User: The target is an AlpA family phage regulatory protein from Vibrionaceae, and the binder is an antibody Fv.

Target sequence: MDNEKPKLISMDSLLIRYSPFAKKDGENFTKKGLYNWRKNRSYPEPVITTPRLVWRIADVEAWEIEQGYDFL

Starting design: VH: QVQLVQSGAEVKKPGASVKVSCKASGYIFTNYIINWVRQAPRQGLEWMGMIFIALGRTRYAQKFKDRVTMTRDTSTSTVYMELSSLRSEDTAVYYCARPAPGNPENIGAYWGQGTLVTVSS VL: DIVMTQTPLSLSVTPGQPASISCRSSESVLQSNGDNRLYWYLHKPGQPPQLLIYLASNRASGVPDRFSGSGSGTDFTLKISRVEAEDVGVYYCMQNRHGTATFGGGTKVEIK

Computed backbone of the complex, before any changes:
């Protein structure tokens, strides 16, 4: 079985990706907002936790499709 | 304070292209999606597509995908919608719209004033 | 594409009386998170469209409480408890369940 290396996405890149979800004009989407999605909306868990959080992009995209966020 | 100001009315011949601009102010331009919606005379609203400003990523309604291009210029906070191969049926008022904060899936809480494009021979 | 069907096509209402507009989708707009991806817009003559209701039942900022939305899945209703002269225009439902939006055909509301 041929291995495809998983593409990864960092916390900082996710905050940019989710900027349309910032609650107020003049504010950015925050780490706290993403933590809330992990806690309350089944957002995927990171695959790397140190020194910083990193996700598989495939896991992120699957969750986005399920939420109806495939316009991202 | 959020404003979307569109370019002026245009008259075009069939087969030509039109490029409508939408200048944004009063918010962080790159944080949002911009939608384009049109209305032909005596017709309903029709969604054409959207652009996510930060990434330049676009999605188009199937009806327009072969003829529409949406772009942005972050240095001037301006979005563009270009529609090619114009027909008389493309005569409409074209709107840009930005969603409410935190709800990017709703097409528009803030709308431009509209741009009349008339296609006639 | 999800087809949105509005009824009636037009309403003529005595001022102060209620109005009710129905919107049906050809497939469910309900997400797994419990949100209905259903929106109501008012398009008044000479003005851009105005968002009234988002996610089926939430009033947008500045929208009077005489407007209310209800429904789930495929069947939705916009109600105006007491129609005023300023409510004249064409009302549209819109869905974007799968990231591409479609509007209903519109319901024209007029004052008798």
């Amino acid at each position: 079985m041929d291995n495809e290396k998983p593409k990864l996405i960092s916390m900082d890149s996710l905050l940019i990706r989710y900027s349309p979800f910032a609650k107020k004009d003049g504010e950015n989407f925050t780490k706290k907002g993403l933590y809330n999605w992990r806690k309350n909306r089944s957002y995927p868990e990171p695959v790397i936790t140190t020194p910083r959080l990193v996700w598989r992009i495939a896991d992120v995209e699957a969750w986005e499709i399920e939420q109806g966020y495939d316009f991202l | 304070q959020v404003q979307l100001v569109q370019s002026g009315a245009e008259v075009k011949k069939p087969g030509a292209s039109v490029k409508v601009s939408c200048k944004a102010s009063g918010y962080i331009f790159t944080n949002y999606i911009i939608n384009w919606v049109r209305q032909a005379p005596r017709q309903g609203l029709e969604w054409m597509g959207m652009i996510f400003i930060a990434l330049g990523r676009t999605r188009y309604a199937q009806k327009f995908k072969d003829r529409v291009t949406m772009t942005r210029d972050t240095s001037t906070s301006t979005v563009y919608m270009e529609l090619s191969s114009l027909r008389s049926e493309d005569t409409a008022v074209y709107y840009c719209a930005r969603p409410a904060p935190g709800n990017p899936e709703n097409i528009g809480a803030y709308w431009g004033q509209g741009t009349l494009v008339t296609v006639s021979s | 594409d999800i087809v949105m069907t509005q009824t009636p096509l037009s309403l003529s209402v005595t001022p102060g009386q209620p109005a009710s507009i129905s919107c049906r989708s050809s497939e469910s707009v309900l997400q797994s998170n419990g949100d209905n991806r259903l929106y109501w817009y008012l398009h008044k003559p000479g003005q851009p469209p105005q968002l009234l209701i988002y996610l089926a039942s939430n009033r947008a900022s500045g929208v009077p409480d005489r407007f209310s939305g209800s429904g789930s899945g495929t069947d939705f209703t916009l109600k105006i408890s007491r129609v005023e002269a300023e409510d004249v225009g064409v009302y549209y439902c819109m869905q974007n369940r799968h990231g591409t939006a479609t509007f209903g055909g519109g319901t024209k509301v007029e004052i008798k």

Where is the site?

Advisor: It covers target I16, R17, S19 to N28 and I65 to L72, partly helix and partly loop. Numbering runs sequentially along each chain. Binder residues are marked VH or VL, and the others belong to the target. All structures and binding effects here are computed predictions, not experimental findings. Each candidate is compared with the parent, the best design so far.

User: What's the binding verdict on G to Y at position 102 of VH?

Advisor: VH G102, in CDR-H3, shares a backbone-to-backbone hydrogen bond with target A22. The prediction is very unfavorable: much weaker binding. No reliable pose emerges, perhaps because such a close backbone approach leaves no room for a ring.

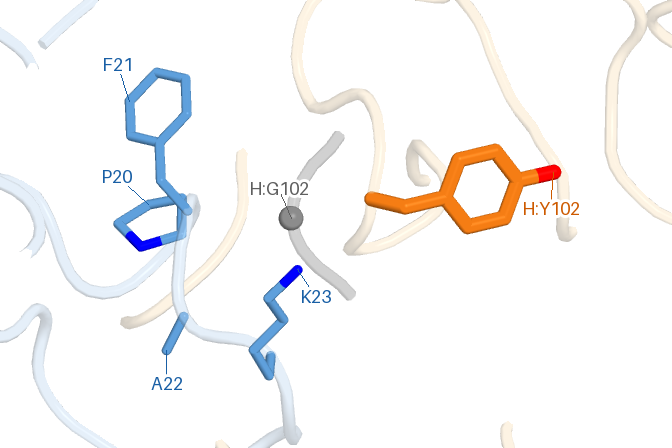
G to Y at VH position 102 near target P20 to K23, with the old side chain gray, the new one orange and target residues blue. Only one of the repeated predictions is pictured each time, with dashes for its possible hydrogen bonds; only those that persist from model to model count as bonds in the text.

User: Is G to S at the same position a gain-of-binding variant?

Advisor: This replaces the same glycine against target A22. No, it is predicted to lose binding heavily. Its placement is also uncertain, suggesting that even a small side chain crowds the site or disfavors a backbone shape that glycine allows.

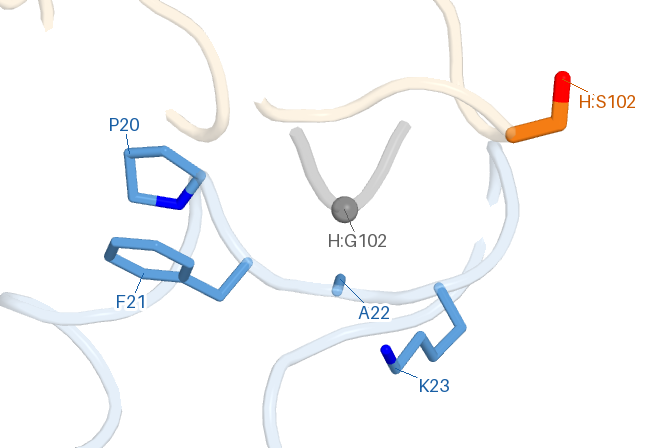
G to S at VH position 102, overlaid on the parent's pose, near target P20 to K23.

User: Tell me plainly whether E to Y at position 105 of VH helps or harms.

Advisor: VH E105 only grazes target F21 and F71. The change does neither, really, in the predictions. Tyrosine rests against target Y69 and F71, but the added aromatic contact brings no evident benefit, so the parent stays.

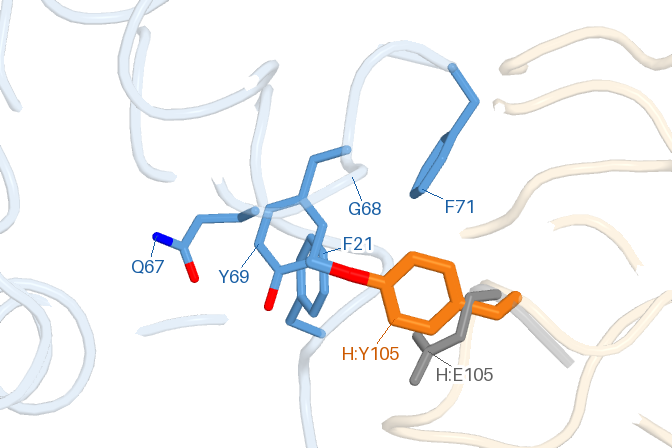
E to Y at VH position 105, with target F21, Y69 and F71.

User: What do R to H at position 98 and Y to F at position 110, both in VH, do to affinity?

Advisor: VH R98 forms a salt bridge with target D25, while VH Y110 has no lasting contact. The pair leaves predicted affinity about where it is. Neither new residue engages the target, and VH N31 loses its backbone hydrogen bond to S19. The salt bridge seems dispensable here, but the changes are not kept.

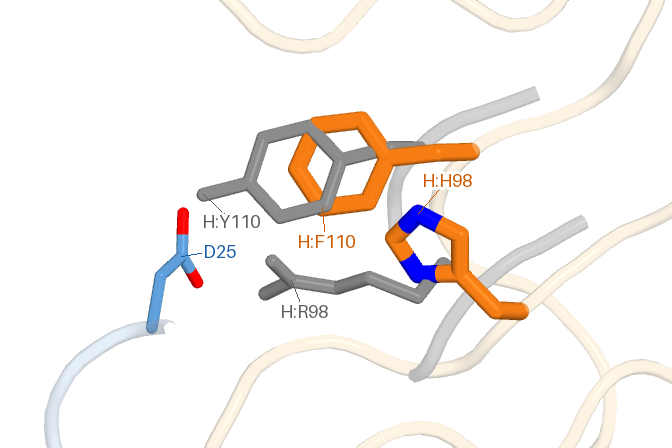
R to H at VH position 98 and Y to F at VH position 110, with target D25.

User: Rank R to Y at position 59 plus Y to K at position 110, both in VH, against the parent.

Advisor: VH R59, in CDR-H2, hydrogen-bonds to the backbone of target D70 and lies against F71, whereas VH Y110 makes no steady contact. The parent is predicted to bind far more strongly. The candidate has no dependable pose. Losing the arginine's long reach may be responsible, but the lysine could also contribute.

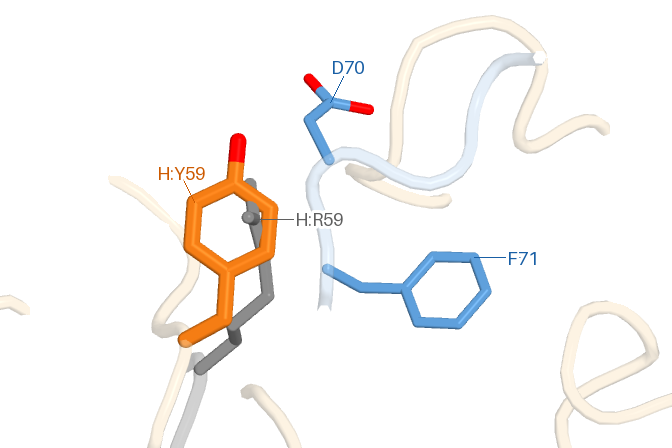
R to Y at VH position 59, with target D70 and F71.

User: How do N to I at position 106 of VH and S to P at position 32 of VL alter recognition?

Advisor: VH N106 has no regular partner on the target, and VL S32, in CDR-L1, just brushes E66. Predicted recognition improves, and this candidate becomes the parent. The proline packs against E66, while the isoleucine stays unengaged. VH Y27 now meets target D25, VL Q31 meets G68, and VH R59 bonds to the F71 backbone. Proline may steady its loop, though neither change can be credited alone.

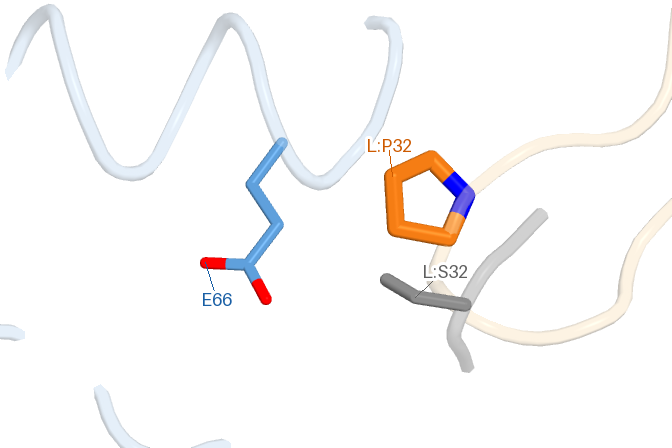
S to P at VL position 32, with target E66.

User: What's the verdict on L to I at position 55 of VH?

Advisor: VH L55, in CDR-H2, rests on target I16. The verdict is unfavorable, with weaker binding expected. Isoleucine loses that contact, probably because branching nearer the backbone alters the fit. VH Y27 and VH R98 also let go of target D25, and VH N31 loses its bond to N28.

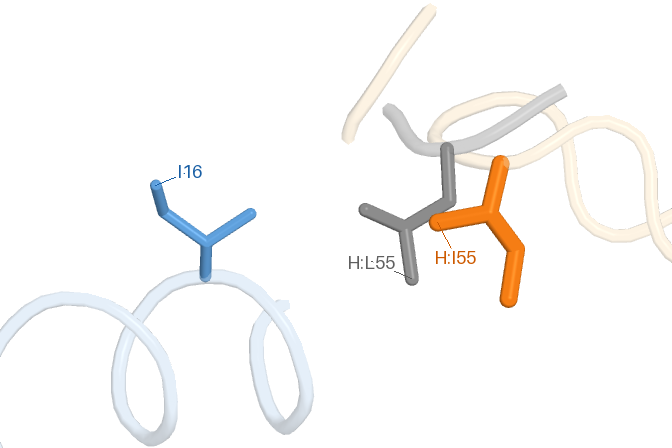
L to I at VH position 55, with target I16.

User: Does F to L at position 52 of VH, with G to M at position 99 of VL, count as a gain?

Advisor: VH F52 lies against target R17 and P20, and VL G99, in CDR-L3, scarcely reaches F71. No, the candidate loses predicted binding. Both new side chains touch F71, but leucine keeps P20 without R17. VH Y27, VH N31 and VH R59 also shed contacts. A flat ring may suit VH position 52 better, although the methionine clouds that inference.

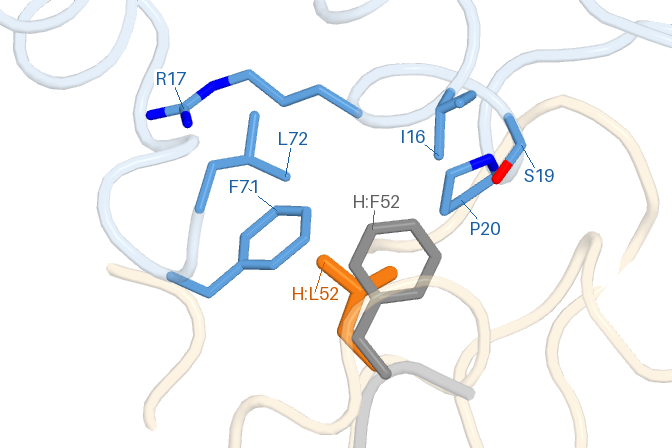
F to L at VH position 52, with target R17, P20 and F71.

User: Does P to H at position 101 of VH help or harm?

Advisor: VH P101, in CDR-H3, sits against target K24. The change harms modelled binding badly. Yet histidine hydrogen-bonds to the target backbone from A22 to D25 and packs along K23 to D25. Other contacts shift both ways, with VH N31 losing its packing on S19 and its bond to N28. The contacts don't explain so large a drop; proline's rigidity may be what matters.

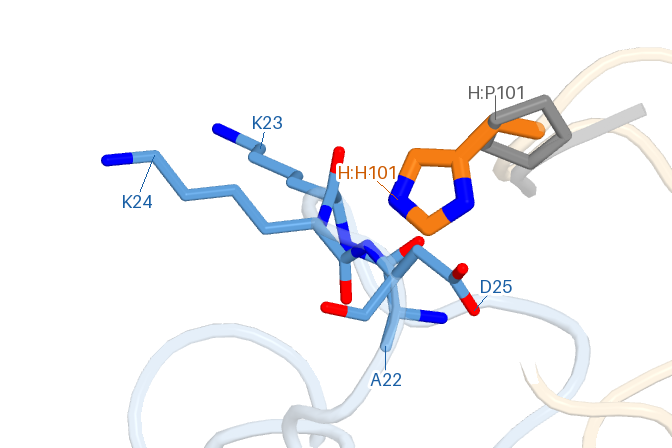
P to H at VH position 101, with target A22 to D25.

User: What does P to F at position 104 of VH do to affinity?

Advisor: VH P104 nestles among target P20, F21 and F71, bridging both stretches of the site. The change sharply reduces predicted affinity. No convincing pose results, so I can only infer that this spot needs proline's compact, constrained ring more than extra hydrophobic bulk.

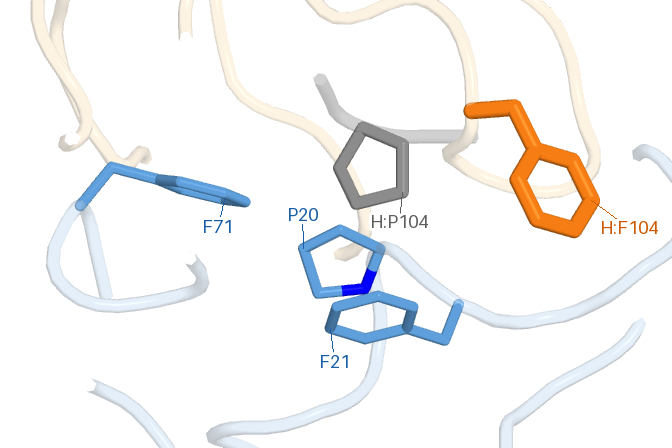
P to F at VH position 104, overlaid on the parent's pose, with target P20, F21 and F71.

User: Which ranks higher, F to H at position 52 of VH or the parent?

Advisor: VH F52, in CDR-H2, covers target R17 and P20. The candidate appears stronger in the predictions and becomes the parent. Histidine keeps that packing and adds a hydrogen bond to the R17 backbone, while VH I33 gains contact with P20. It probably suits this spot by combining a flat ring with a polar edge.

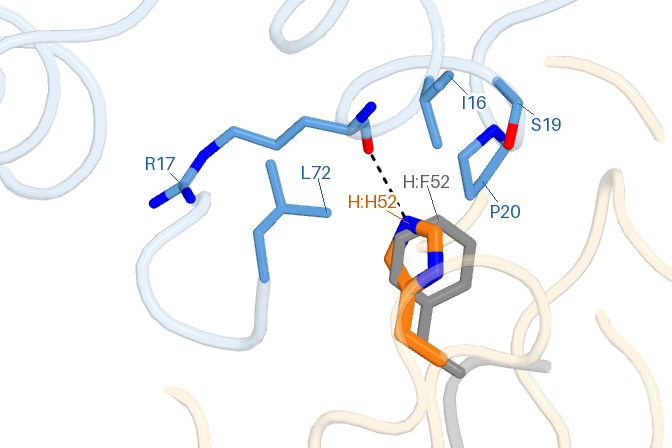
F to H at VH position 52, with target R17 and P20.

User: How does V to L at position 29 of VL affect recognition?

Advisor: VL V29, in CDR-L1, has no persistent contact with the target. Computed recognition is essentially unchanged, and the parent stays. Leucine has none either, which likely explains why this mild swap matters little.

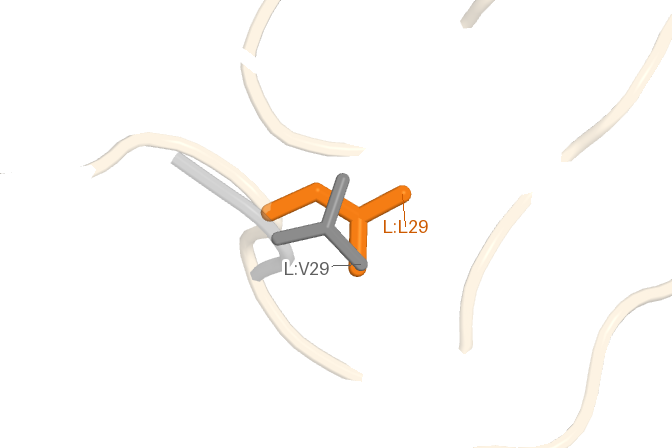
V to L at VL position 29, with no target residue near enough to draw.

User: What's the verdict on L to I at position 55 with G to I at position 102, both in VH?

Advisor: VH L55 now touches target I16 and R17, and VH G102 bonds to the A22 backbone. The result is strongly unfavorable, with far weaker predicted binding. VH I55 keeps only I16, and VH I102 loses A22. A new salt bridge from VL R37 to target D70 apparently cannot compensate. Both positions fare poorly when changed separately, so both may contribute.

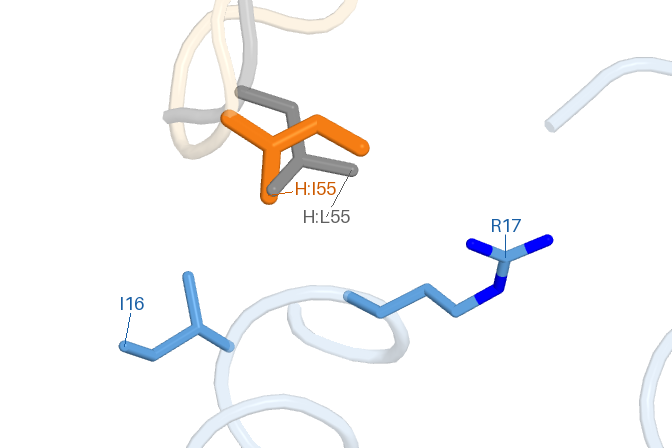
L to I at VH position 55, with target I16 and R17.

User: Should A to V at position 54 with P to A at position 104, both in VH, be considered a gain?

Advisor: VH A54 skims target I16, while VH P104 fits against P20, F21 and F71. No, a large loss of binding is predicted. The candidate cannot be placed with confidence. That again points to a need for proline, though valine may add its own penalty.

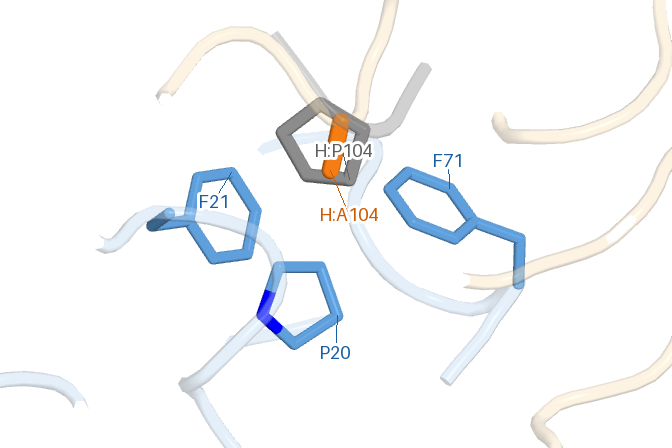
P to A at VH position 104, with target P20, F21 and F71.

User: Plainly, do N to Q at position 103 and I to W at position 106, both in VH, help or harm?

Advisor: VH N103 lightly touches target P20, and VH I106 has no stable contact. Neither, by the predictions, so the parent stands. Glutamine still only brushes P20 and tryptophan finds no partner, suggesting that these side chains are peripheral. VH N31 loses its packing on S19 at no apparent cost.

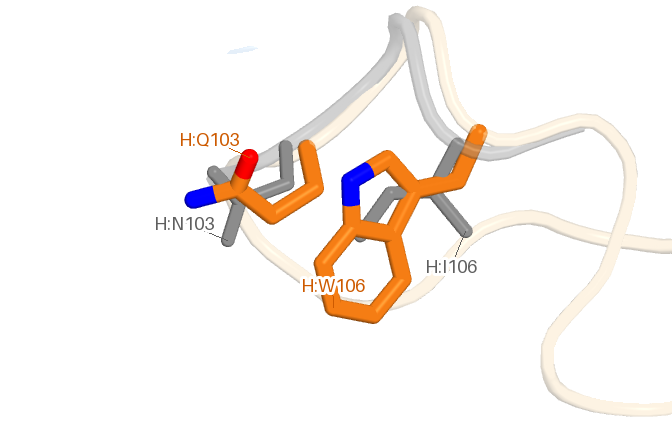
N to Q at VH position 103 and I to W at VH position 106, with no target residue near enough to draw.

User: What happens to affinity with Q to M at position 31 and G to V at position 99, both in VL?

Advisor: VL Q31 hydrogen-bonds to the backbone of target Q67, and VL G99 grazes D70 and F71. Predicted affinity rises, making this the parent. Methionine lies along Q67 and G68, valine packs against D70, and VL R37 now bonds to the Q67 backbone. Closer VL packing plausibly outweighs contacts lost by VH Y27, VH N31 and VH R59, but each change's share is unknown.

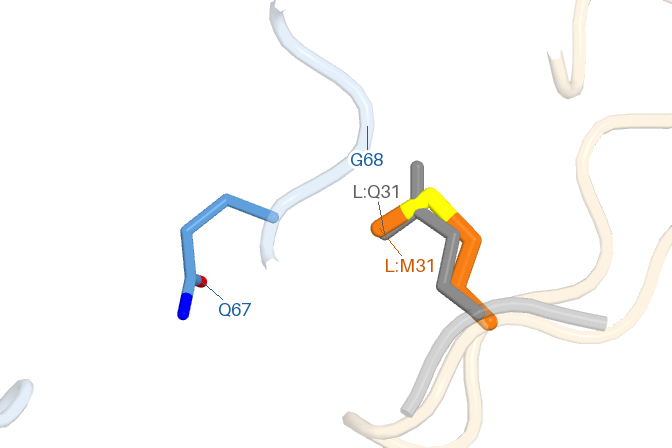
Q to M at VL position 31, with target Q67 and G68.

User: Rank I to V at position 28 plus E to I at position 105, both in VH, against the parent.

Advisor: VH I28, in CDR-H1, rests on target G26, and VH E105 now leans on F71. The designs look equivalent in predicted binding, so the parent stays. Valine keeps G26 and adds a backbone hydrogen bond to D25, while isoleucine touches Y69 and F71. These gains may be offset as VH N31 loses target N28, VH R98 loses D25 and VH P101 loses K24.

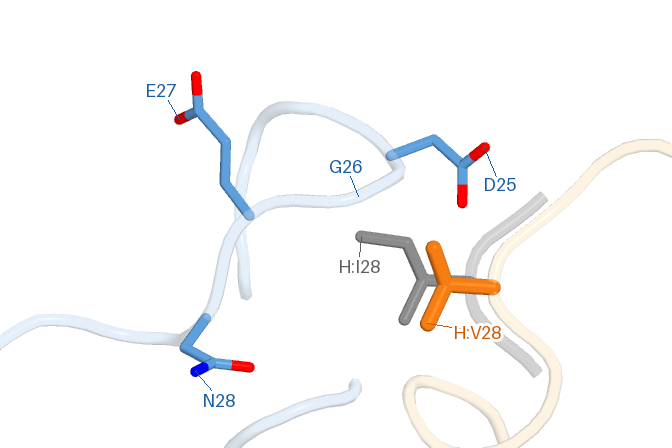
I to V at VH position 28, with target D25 to N28.

User: Which design is best overall?

Advisor: It carries F to H at position 52 and N to I at position 106 in VH, with Q to M at position 31, S to P at position 32 and G to V at position 99 in VL. It is predicted to bind far better than the start, with a confidently modelled interface.

Its sequence: VH: QVQLVQSGAEVKKPGASVKVSCKASGYIFTNYIINWVRQAPRQGLEWMGMIHIALGRTRYAQKFKDRVTMTRDTSTSTVYMELSSLRSEDTAVYYCARPAPGNPEIIGAYWGQGTLVTVSS VL: DIVMTQTPLSLSVTPGQPASISCRSSESVLMPNGDNRLYWYLHKPGQPPQLLIYLASNRASGVPDRFSGSGSGTDFTLKISRVEAEDVGVYYCMQNRHVTATFGGGTKVEIK

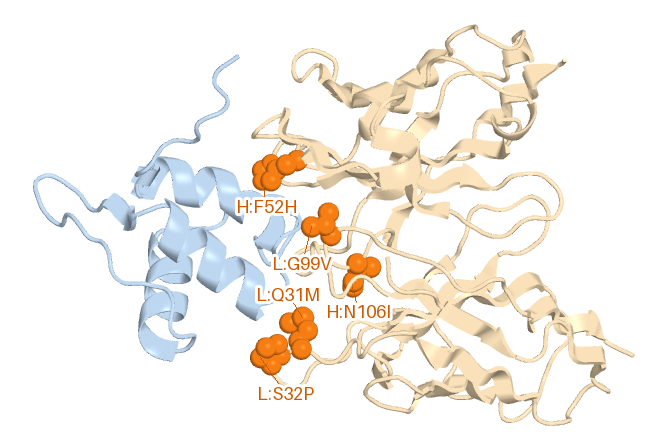
The whole final complex, with the target pale blue, the binder pale orange and side chains that differ from the start as orange spheres.

User: What does this target want from a binder?

Advisor: The predictions favor a compact CDR-H3, with VH P101 against target K24, VH G102 bonded to A22, and VH P104 among P20, F21 and F71. In CDR-H2 they favor histidine's polar ring at VH position 52 and leucine at VH position 55, against target I16, R17 and P20, and probably arginine at VH position 59 to reach the backbone around D70. In VL, they favor nonpolar packing by methionine, proline and valine at positions 31, 32 and 99 along target E66 to D70, though that evidence comes from paired changes.

VH positions 28, 98, 103, 105 and 106 and VL position 29 tolerate the alternatives tried. The predictions argue against replacing that CDR-H3 glycine or its neighboring prolines, putting isoleucine at VH position 55, or assuming that more contacts mean tighter binding.